# Design review: a minibinder against ClgR

The target is the transcriptional regulator ClgR from Microbacteriaceae.

Target sequence: MTGGGAPGRPALMWREALGAELRWRRAVRGETLASVAARAGVSGQYLSEIERGRKEASSEVLAALGRAHGMSLSAVLRAVATRLDAAELTPGRRSRQPGAGAPSPASHPRSG

Starting binder sequence: SEEKKFKRKVKKLAKYKMKLQAQLDAVQEAEEKDEELEASILRLFYVAMQIFDMYWDYQDAKEAGDEERAARLMKRTMAAIKKLLQ

Predicted starting complex, target first:
Amino acid sequence: MTGGGAPGRPALMWREALGAELRWRRAVRGETLASVAARAGVSGQYLSEIERGRKEASSEVLAALGRAHGMSLSAVLRAVATRLDAAELTPGRRSRQPGAGAPSPASHPRSG
Amino acid sequence: SEEKKFKRKVKKLAKYKMKLQAQLDAVQEAEEKDEELEASILRLFYVAMQIFDMYWDYQDAKEAGDEERAARLMKRTMAAIKKLLQ
């Protein structure tokens, strides 16, 4: 549903915010991608893509990832919302998630 | 090793972010809303997120085999974590 206004892209896309939150959760527990993926019933490669913000998780996968992290779905959504709110405090920084595009080892195209 | 110490620091940062989230949840659920405290927590949350972005840049450098850049990013990121967590 697109409104009549031309909303700018948010400073942080939902899938990027989710990916960052899941990465943080895994880091806190000191767990590997493989371990969390196994608990969630997904491949490690798929979880890696989600953590990098390159794929959107279906509601089923989101709930499974929440359970793998010991979180209710609503707790996951609240954590993601907080990241979006925090990102809005500094509009103009659009995340170029490291895994959002094809690898570009030599470039950090963020200028200014 | 240096990398092991670095990963421990990143783990502490992640725990700190979880603590900030819990504090934010409490502030937002309170009957009396404390807008200044909420904003302060969100600002700290934002700083923590910026530091984690630096950690991702480090991982990109490692994946690219750019060891000099990875070393600089590791040092910068560790310093930023230390400053935030004091």

All structures and binding outcomes here are computed predictions, and none has been tested by experiment.

## Trial 1: F52A

F52A is predicted to improve affinity for the target. The phenylalanine in the binder's second helix rests against target W24, and alanine keeps that contact. Binder V10 also reaches W24 and binder L42 gains target D85, although binder E63 loses its salt bridge to target R52. Removing the ring may let the helices settle more closely around the tryptophan. F52A enters the baseline.

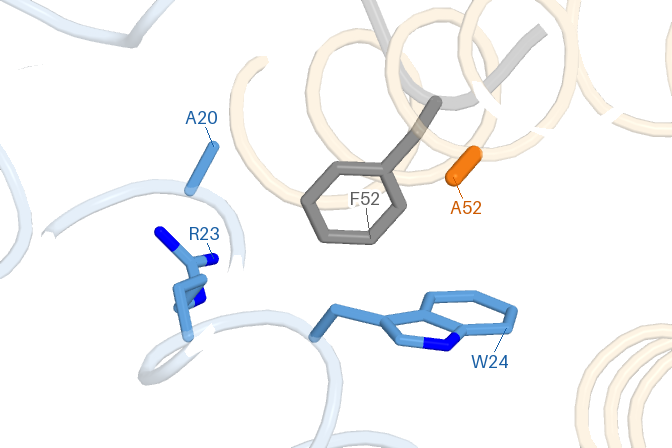
F52A beside target A20, R23 and W24, with the old side chain in gray, the new one in orange and target residues in blue. Throughout, dashed lines are the polar contacts of just the one model drawn; some don't hold up in repeat predictions, and the text doesn't count them.

## Trial 2: A14V

If the binder takes on A14V, its engagement with the target will likely be severely impaired. A14, in the first helix, lies against target W24 and V28, whereas the valine variant has no reliable binding geometry. A branched side chain may be too bulky here, and valine also suits a helix less well. The baseline keeps A14.

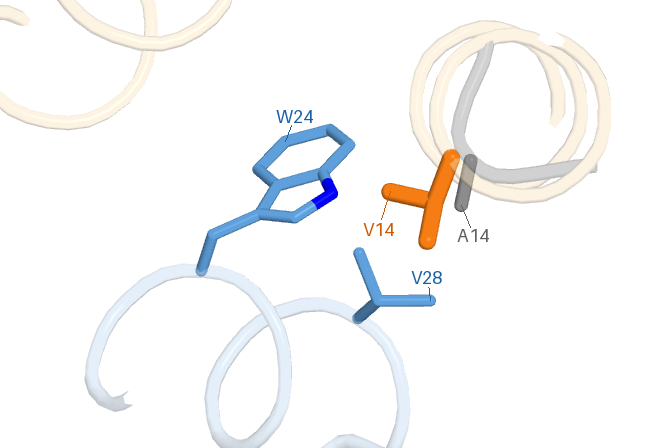
A14V near target W24 and V28, with the variant laid onto the earlier design's pose.

## Trial 3: L42S and M49Q

With L42S and M49Q, the binder likely ranks far below the baseline. On the second helix, L42 contacts target D85, A86 and L89, and M49 contacts target R83. The variant cannot be placed with confidence. Two polar replacements plausibly erode a hydrophobic binding face, though their effects cannot be separated. Neither is kept.

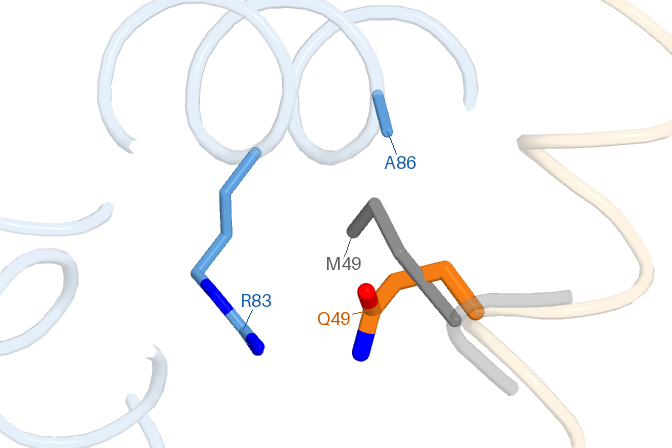
M49Q with target R83 and A86.

## Trial 4: L13Y

As a result of L13Y, predicted affinity decreases. This first-helix leucine lies against target W24, and tyrosine keeps the contact while adding a hydrogen bond. However, the binder shifts, its V10 leaves W24, and its Y46 leaves target A87. The new bond apparently does not repay the packing lost in accommodating the ring. L13 stays.

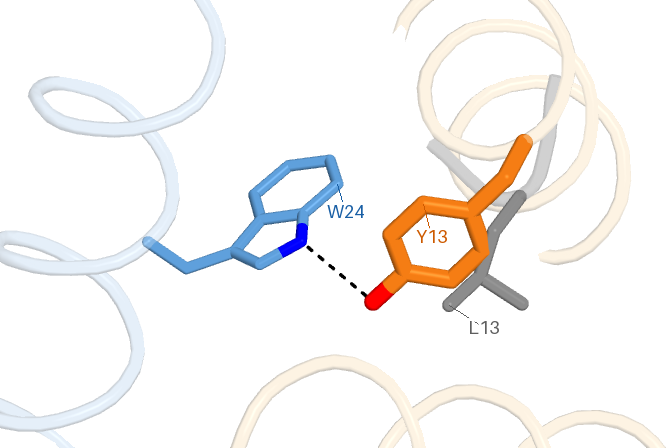
L13Y beside target W24.

## Trial 5: L42V and Q59N

L42V and Q59N together are predicted to weaken affinity greatly. Both shorten second-helix side chains: L42 spans target D85, A86 and L89, and Q59 hydrogen-bonds to target R23. No dependable pose emerges for the variant. Each substitution preserves chemical character, suggesting that reach or helix preference matters at one or both sites. The baseline is unchanged.

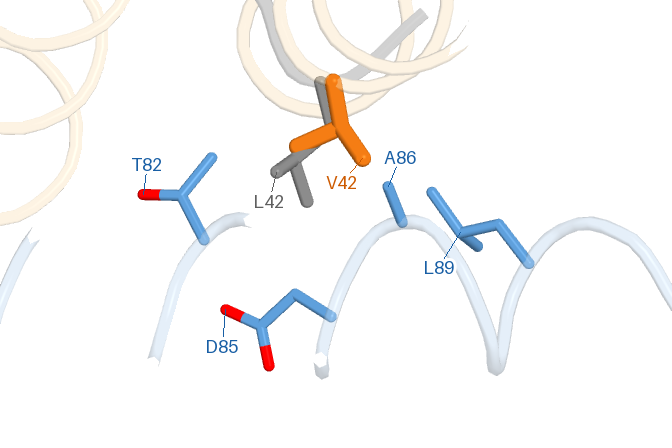
L42V with target T82, D85, A86 and L89.

## Trial 6: R43V

If the binder takes on R43V, its engagement will likely be impaired. R43, in the second helix, only grazes target L89, and valine makes no consistent target contact. Farther along the helix, binder Q59 loses its hydrogen bond to target R23. The cost may therefore be indirect, perhaps through valine's poorer fit to a helix. R43 is retained.

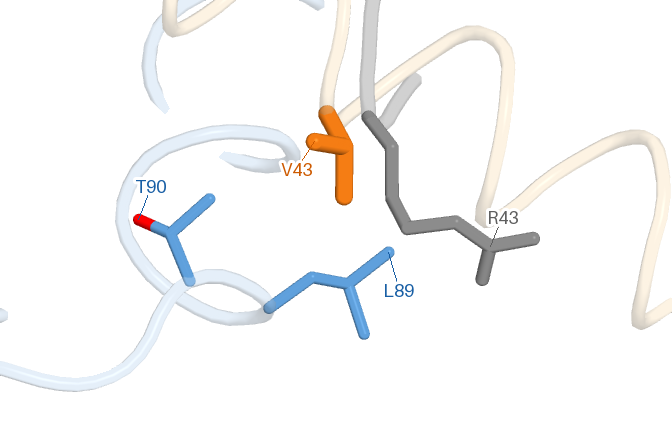
R43V near target L89 and T90.

## Trial 7: R43N

With R43N, the binder likely ranks alongside the baseline. The pose moves, and asparagine brushes target L89 and T90 where arginine brushes L89 alone. This suggests that the edge position needs neither arginine's length nor its charge, and accepts a small polar residue. With no clear gain, the baseline keeps R43.

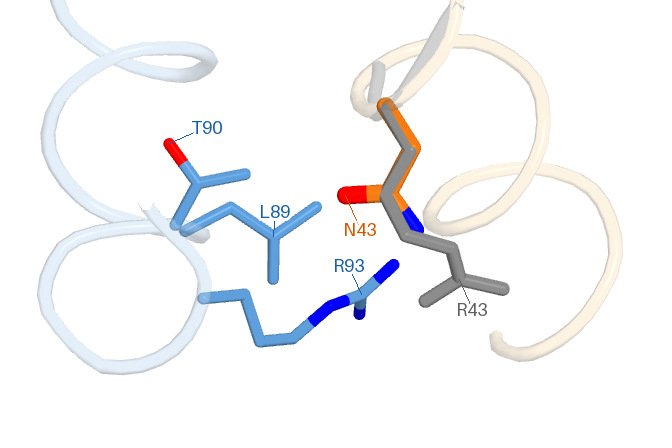
R43N near target L89, T90 and R93, with the old binder laid onto the new pose.

## Trial 8: K17H

As a result of K17H, modeled affinity decreases. K17, in the first helix, forms a salt bridge with target E21 and lies along W24, though it also approaches the like charge of target R83. Histidine makes only glancing contact with target E21, W24 and R25. It appears to give up lysine's useful interactions without a firm replacement, and is not adopted.

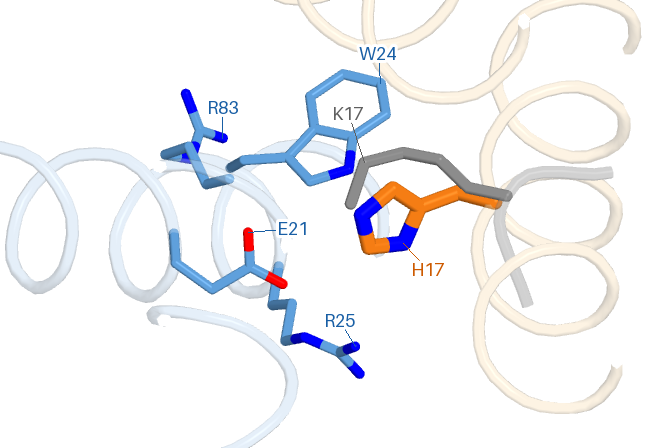
K17H among target E21, W24, R25 and R83.

## Trial 9: L13I

L13I is expected to weaken affinity. Isoleucine still meets target W24, but the binder repositions, losing the contact from its Y46 to target A87 and the hydrogen bond from its Q59 to target R23. As with tyrosine, a different shape at position 13 seems to disturb distant parts of the interface. The baseline keeps leucine.

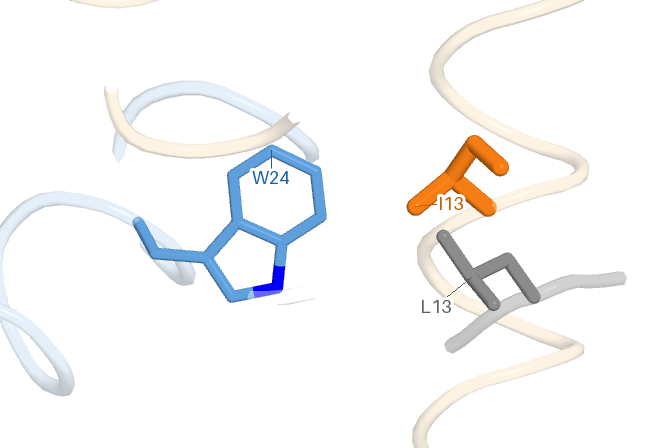
L13I beside target W24.

## Trial 10: R43L

If the binder takes on R43L, its engagement will likely be severely impaired. Arginine has only marginal contact with target L89, yet the leucine variant yields no trustworthy pose. The contacts do not explain so large a loss. Taken with valine and asparagine, the result suggests that position 43 prefers a polar side chain. R43L is dropped.

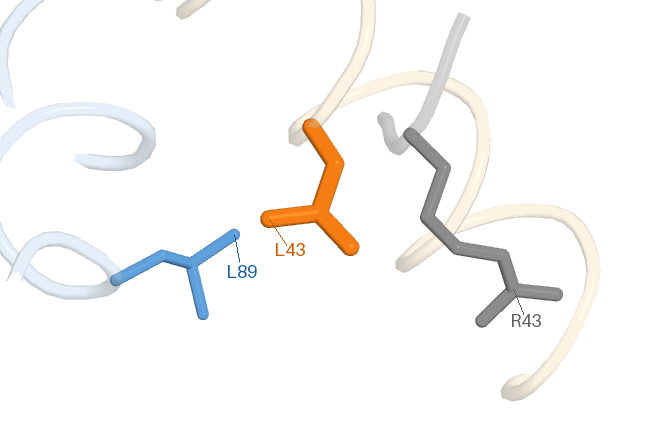
R43L near target L89.

## Trial 11: K17M, W56D and Q59K

With K17M, W56D and Q59K, the binder likely ranks far below the baseline. Methionine cannot reproduce K17's salt bridge to target E21. On the second helix, aspartate removes the ring that meets target R23, E51 and P98, while lysine puts a positive charge where Q59 hydrogen-bonds to R23. Any of these could contribute, and the variant's placement is too uncertain to reveal new contacts. None is carried forward.

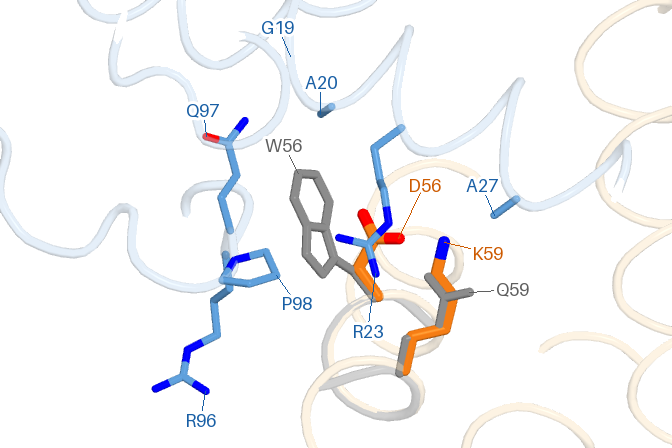
W56D and Q59K near target A20, R23, A27 and P98, with the variant laid onto the earlier design's pose.

## Trial 12: L13W and A39Y

As a result of L13W and A39Y, predicted affinity falls sharply. On the second helix, Y39 turns alanine's faint contact with target L89 into a firm one and hydrogen-bonds to target R94. Binder W13 still meets target W24, but the pose changes and binder V10 and A52 both lose that residue. Crowding around W24 may outweigh the new contacts, although neither substitution is tested alone. Both are discarded.

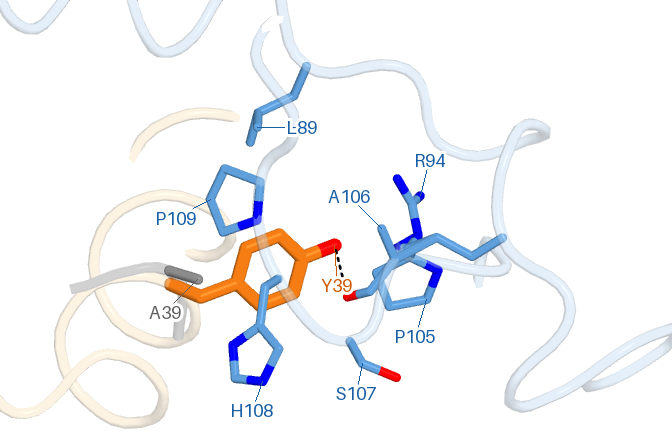
A39Y near target L89, R94 and P105 through P109, with the old binder laid onto the new pose.

## Trial 13: W56F

W56F is predicted to improve affinity greatly. The binder's tryptophan contacts target R23, E51 and P98. Phenylalanine instead nestles against target A20, R23 and W24, and a backbone hydrogen bond to R23 appears. The smaller ring seems to fit this target helix better, concentrating nonpolar contact on a patch the binder already holds. W56F joins F52A in the baseline.

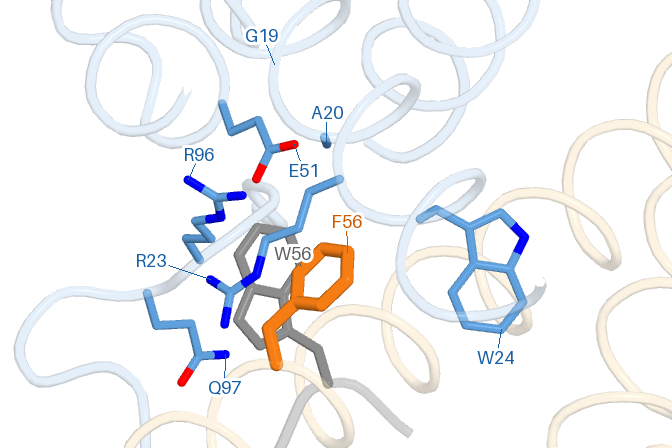
W56F with target A20, R23, W24 and E51.

## Trial 14: A14K

If the binder takes on A14K, its engagement will likely be much weaker. Lysine keeps alanine's contact with target V28 but loses W24, and in the altered pose binder Y46 separates from target A87. Together with A14V, this suggests that position 14 has little room for a larger side chain, whether nonpolar or charged. The baseline stands.

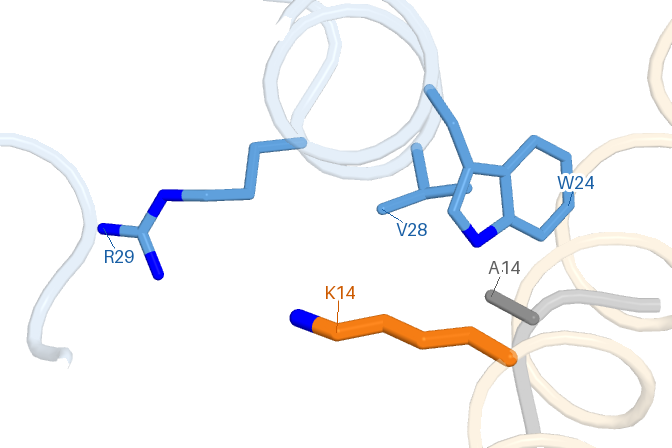
A14K with target W24, V28 and R29.

## Trial 15: K7F, A14G and Q28Y

With K7F, A14G and Q28Y, the binder likely ranks above the baseline. All three lie in the first helix. K7 and Q28 have no persistent target contact, whereas F7 skims target A27, V28 and G30, and Y28 skims target D85. G14 touches target W24 and V28 more lightly than alanine does, and the binder shifts so that its Y55 meets W24. Glycine may make room for that movement, but the gain belongs to the group. All three are carried forward.

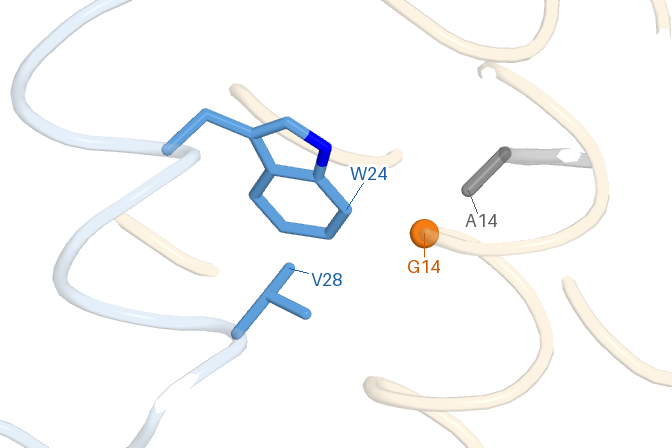
A14G beside target W24 and V28.

## Trial 16: K17S and D53Q

As a result of K17S and D53Q, computed affinity increases. Serine gives up the salt bridge to target E21, but hydrogen-bonds to target W24 and removes a positive charge near target R83. The pose adjusts, bringing binder M18 onto target R25 and binder M49 onto W24, while binder Y55 leaves W24.

The hydrogen bond could explain why serine fares differently from histidine. However, D53Q in the second helix may contribute indirectly, even though neither residue there holds a stable target contact. Both substitutions enter the baseline.

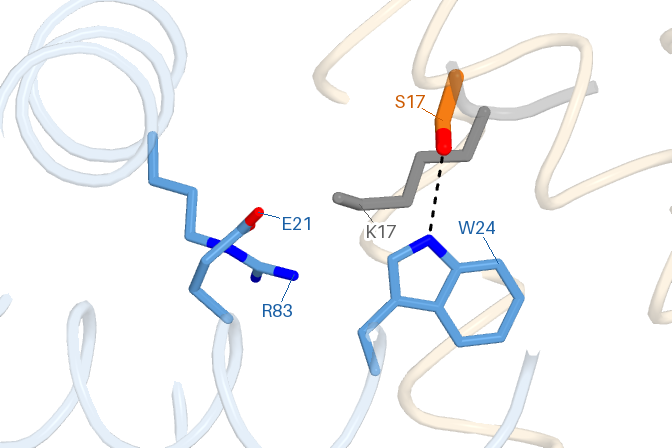
K17S with target E21, W24 and R83.

## Trial 17: F45Y, A52L and E63L

F45Y, A52L and E63L are predicted to weaken affinity greatly. On the second helix, Y45 retains target T82 and R83, L52 retains target W24, and L63 loses glutamate's slight contact with target R52. As the pose moves, binder Q21 trades its hydrogen bond to target T82 for bonds to E21 and R25. Binder Y46 also loses target A87, and binder M49 loses W24. Renewed bulk at position 52 is a plausible cause given trial 1, but it is not isolated here. None is kept.

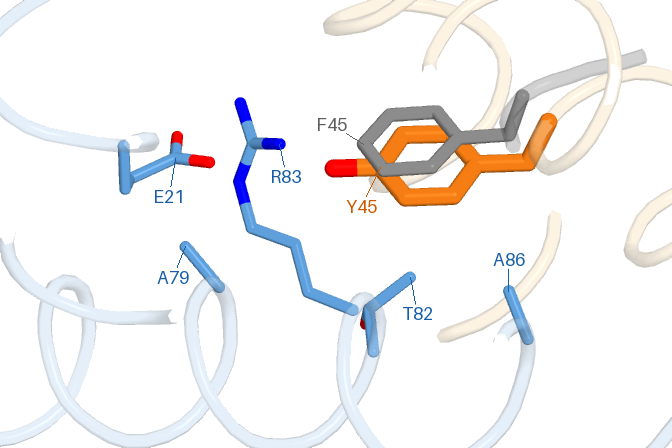
F45Y with target E21, A79, T82, R83 and A86.

## The resulting design

The best design is the baseline from trial 16, carrying K7F, A14G, K17S, Q28Y, F52A, D53Q and W56F. It is predicted to bind far better than the starting design, and its interface is modeled with confidence.

Final binder sequence: SEEKKFFRKVKKLGKYSMKLQAQLDAVYEAEEKDEELEASILRLFYVAMQIAQMYFDYQDAKEAGDEERAARLMKRTMAAIKKLLQ

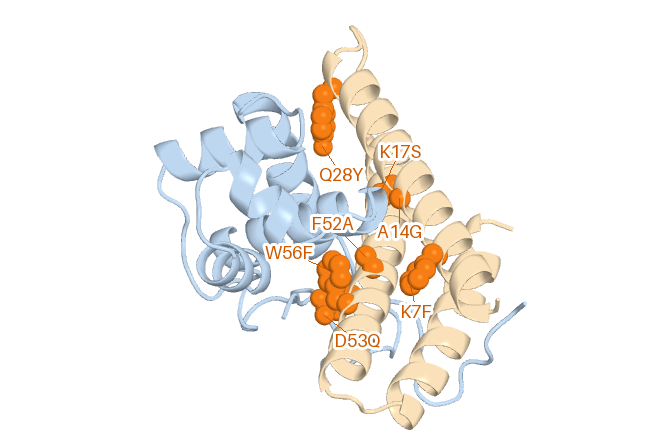
The final complex, with the target in pale blue, the binder in pale orange and side chains that differ from the start as orange spheres.

## What this target wants from a binder

The predictions favor a close, uncrowded fit around target W24. Binder V10, L13, M49, A52 and F56 supply nonpolar contact, and S17 adds a hydrogen bond. The clearest gains come from smaller side chains: alanine at 52 and phenylalanine at 56. Leucine is preferred at 13, and alanine or glycine at 14. Support for G14 and S17, as for F7, Y28 and Q53, comes only from combined substitutions.

A second patch runs from target T82 to T90. It is covered by the hydrophobic and aromatic side chains of binder L24, L42, F45, Y46 and M49, with binder Q21 hydrogen-bonding to T82. Toward the other end of the interface, the target's arginines take polar partners: binder Q59 hydrogen-bonds to target R23, and binder D60 forms salt bridges with target R23 and R52.

The predictions disfavor larger side chains at binder position 14, aromatics or isoleucine at 13, histidine at 17 and hydrophobic residues at 43. Combinations that shorten L42 or replace Q59 also fare badly. A new hydrogen bond is best judged against the whole interface, since several variants that gain one while losing packing around target W24 are predicted to bind less well.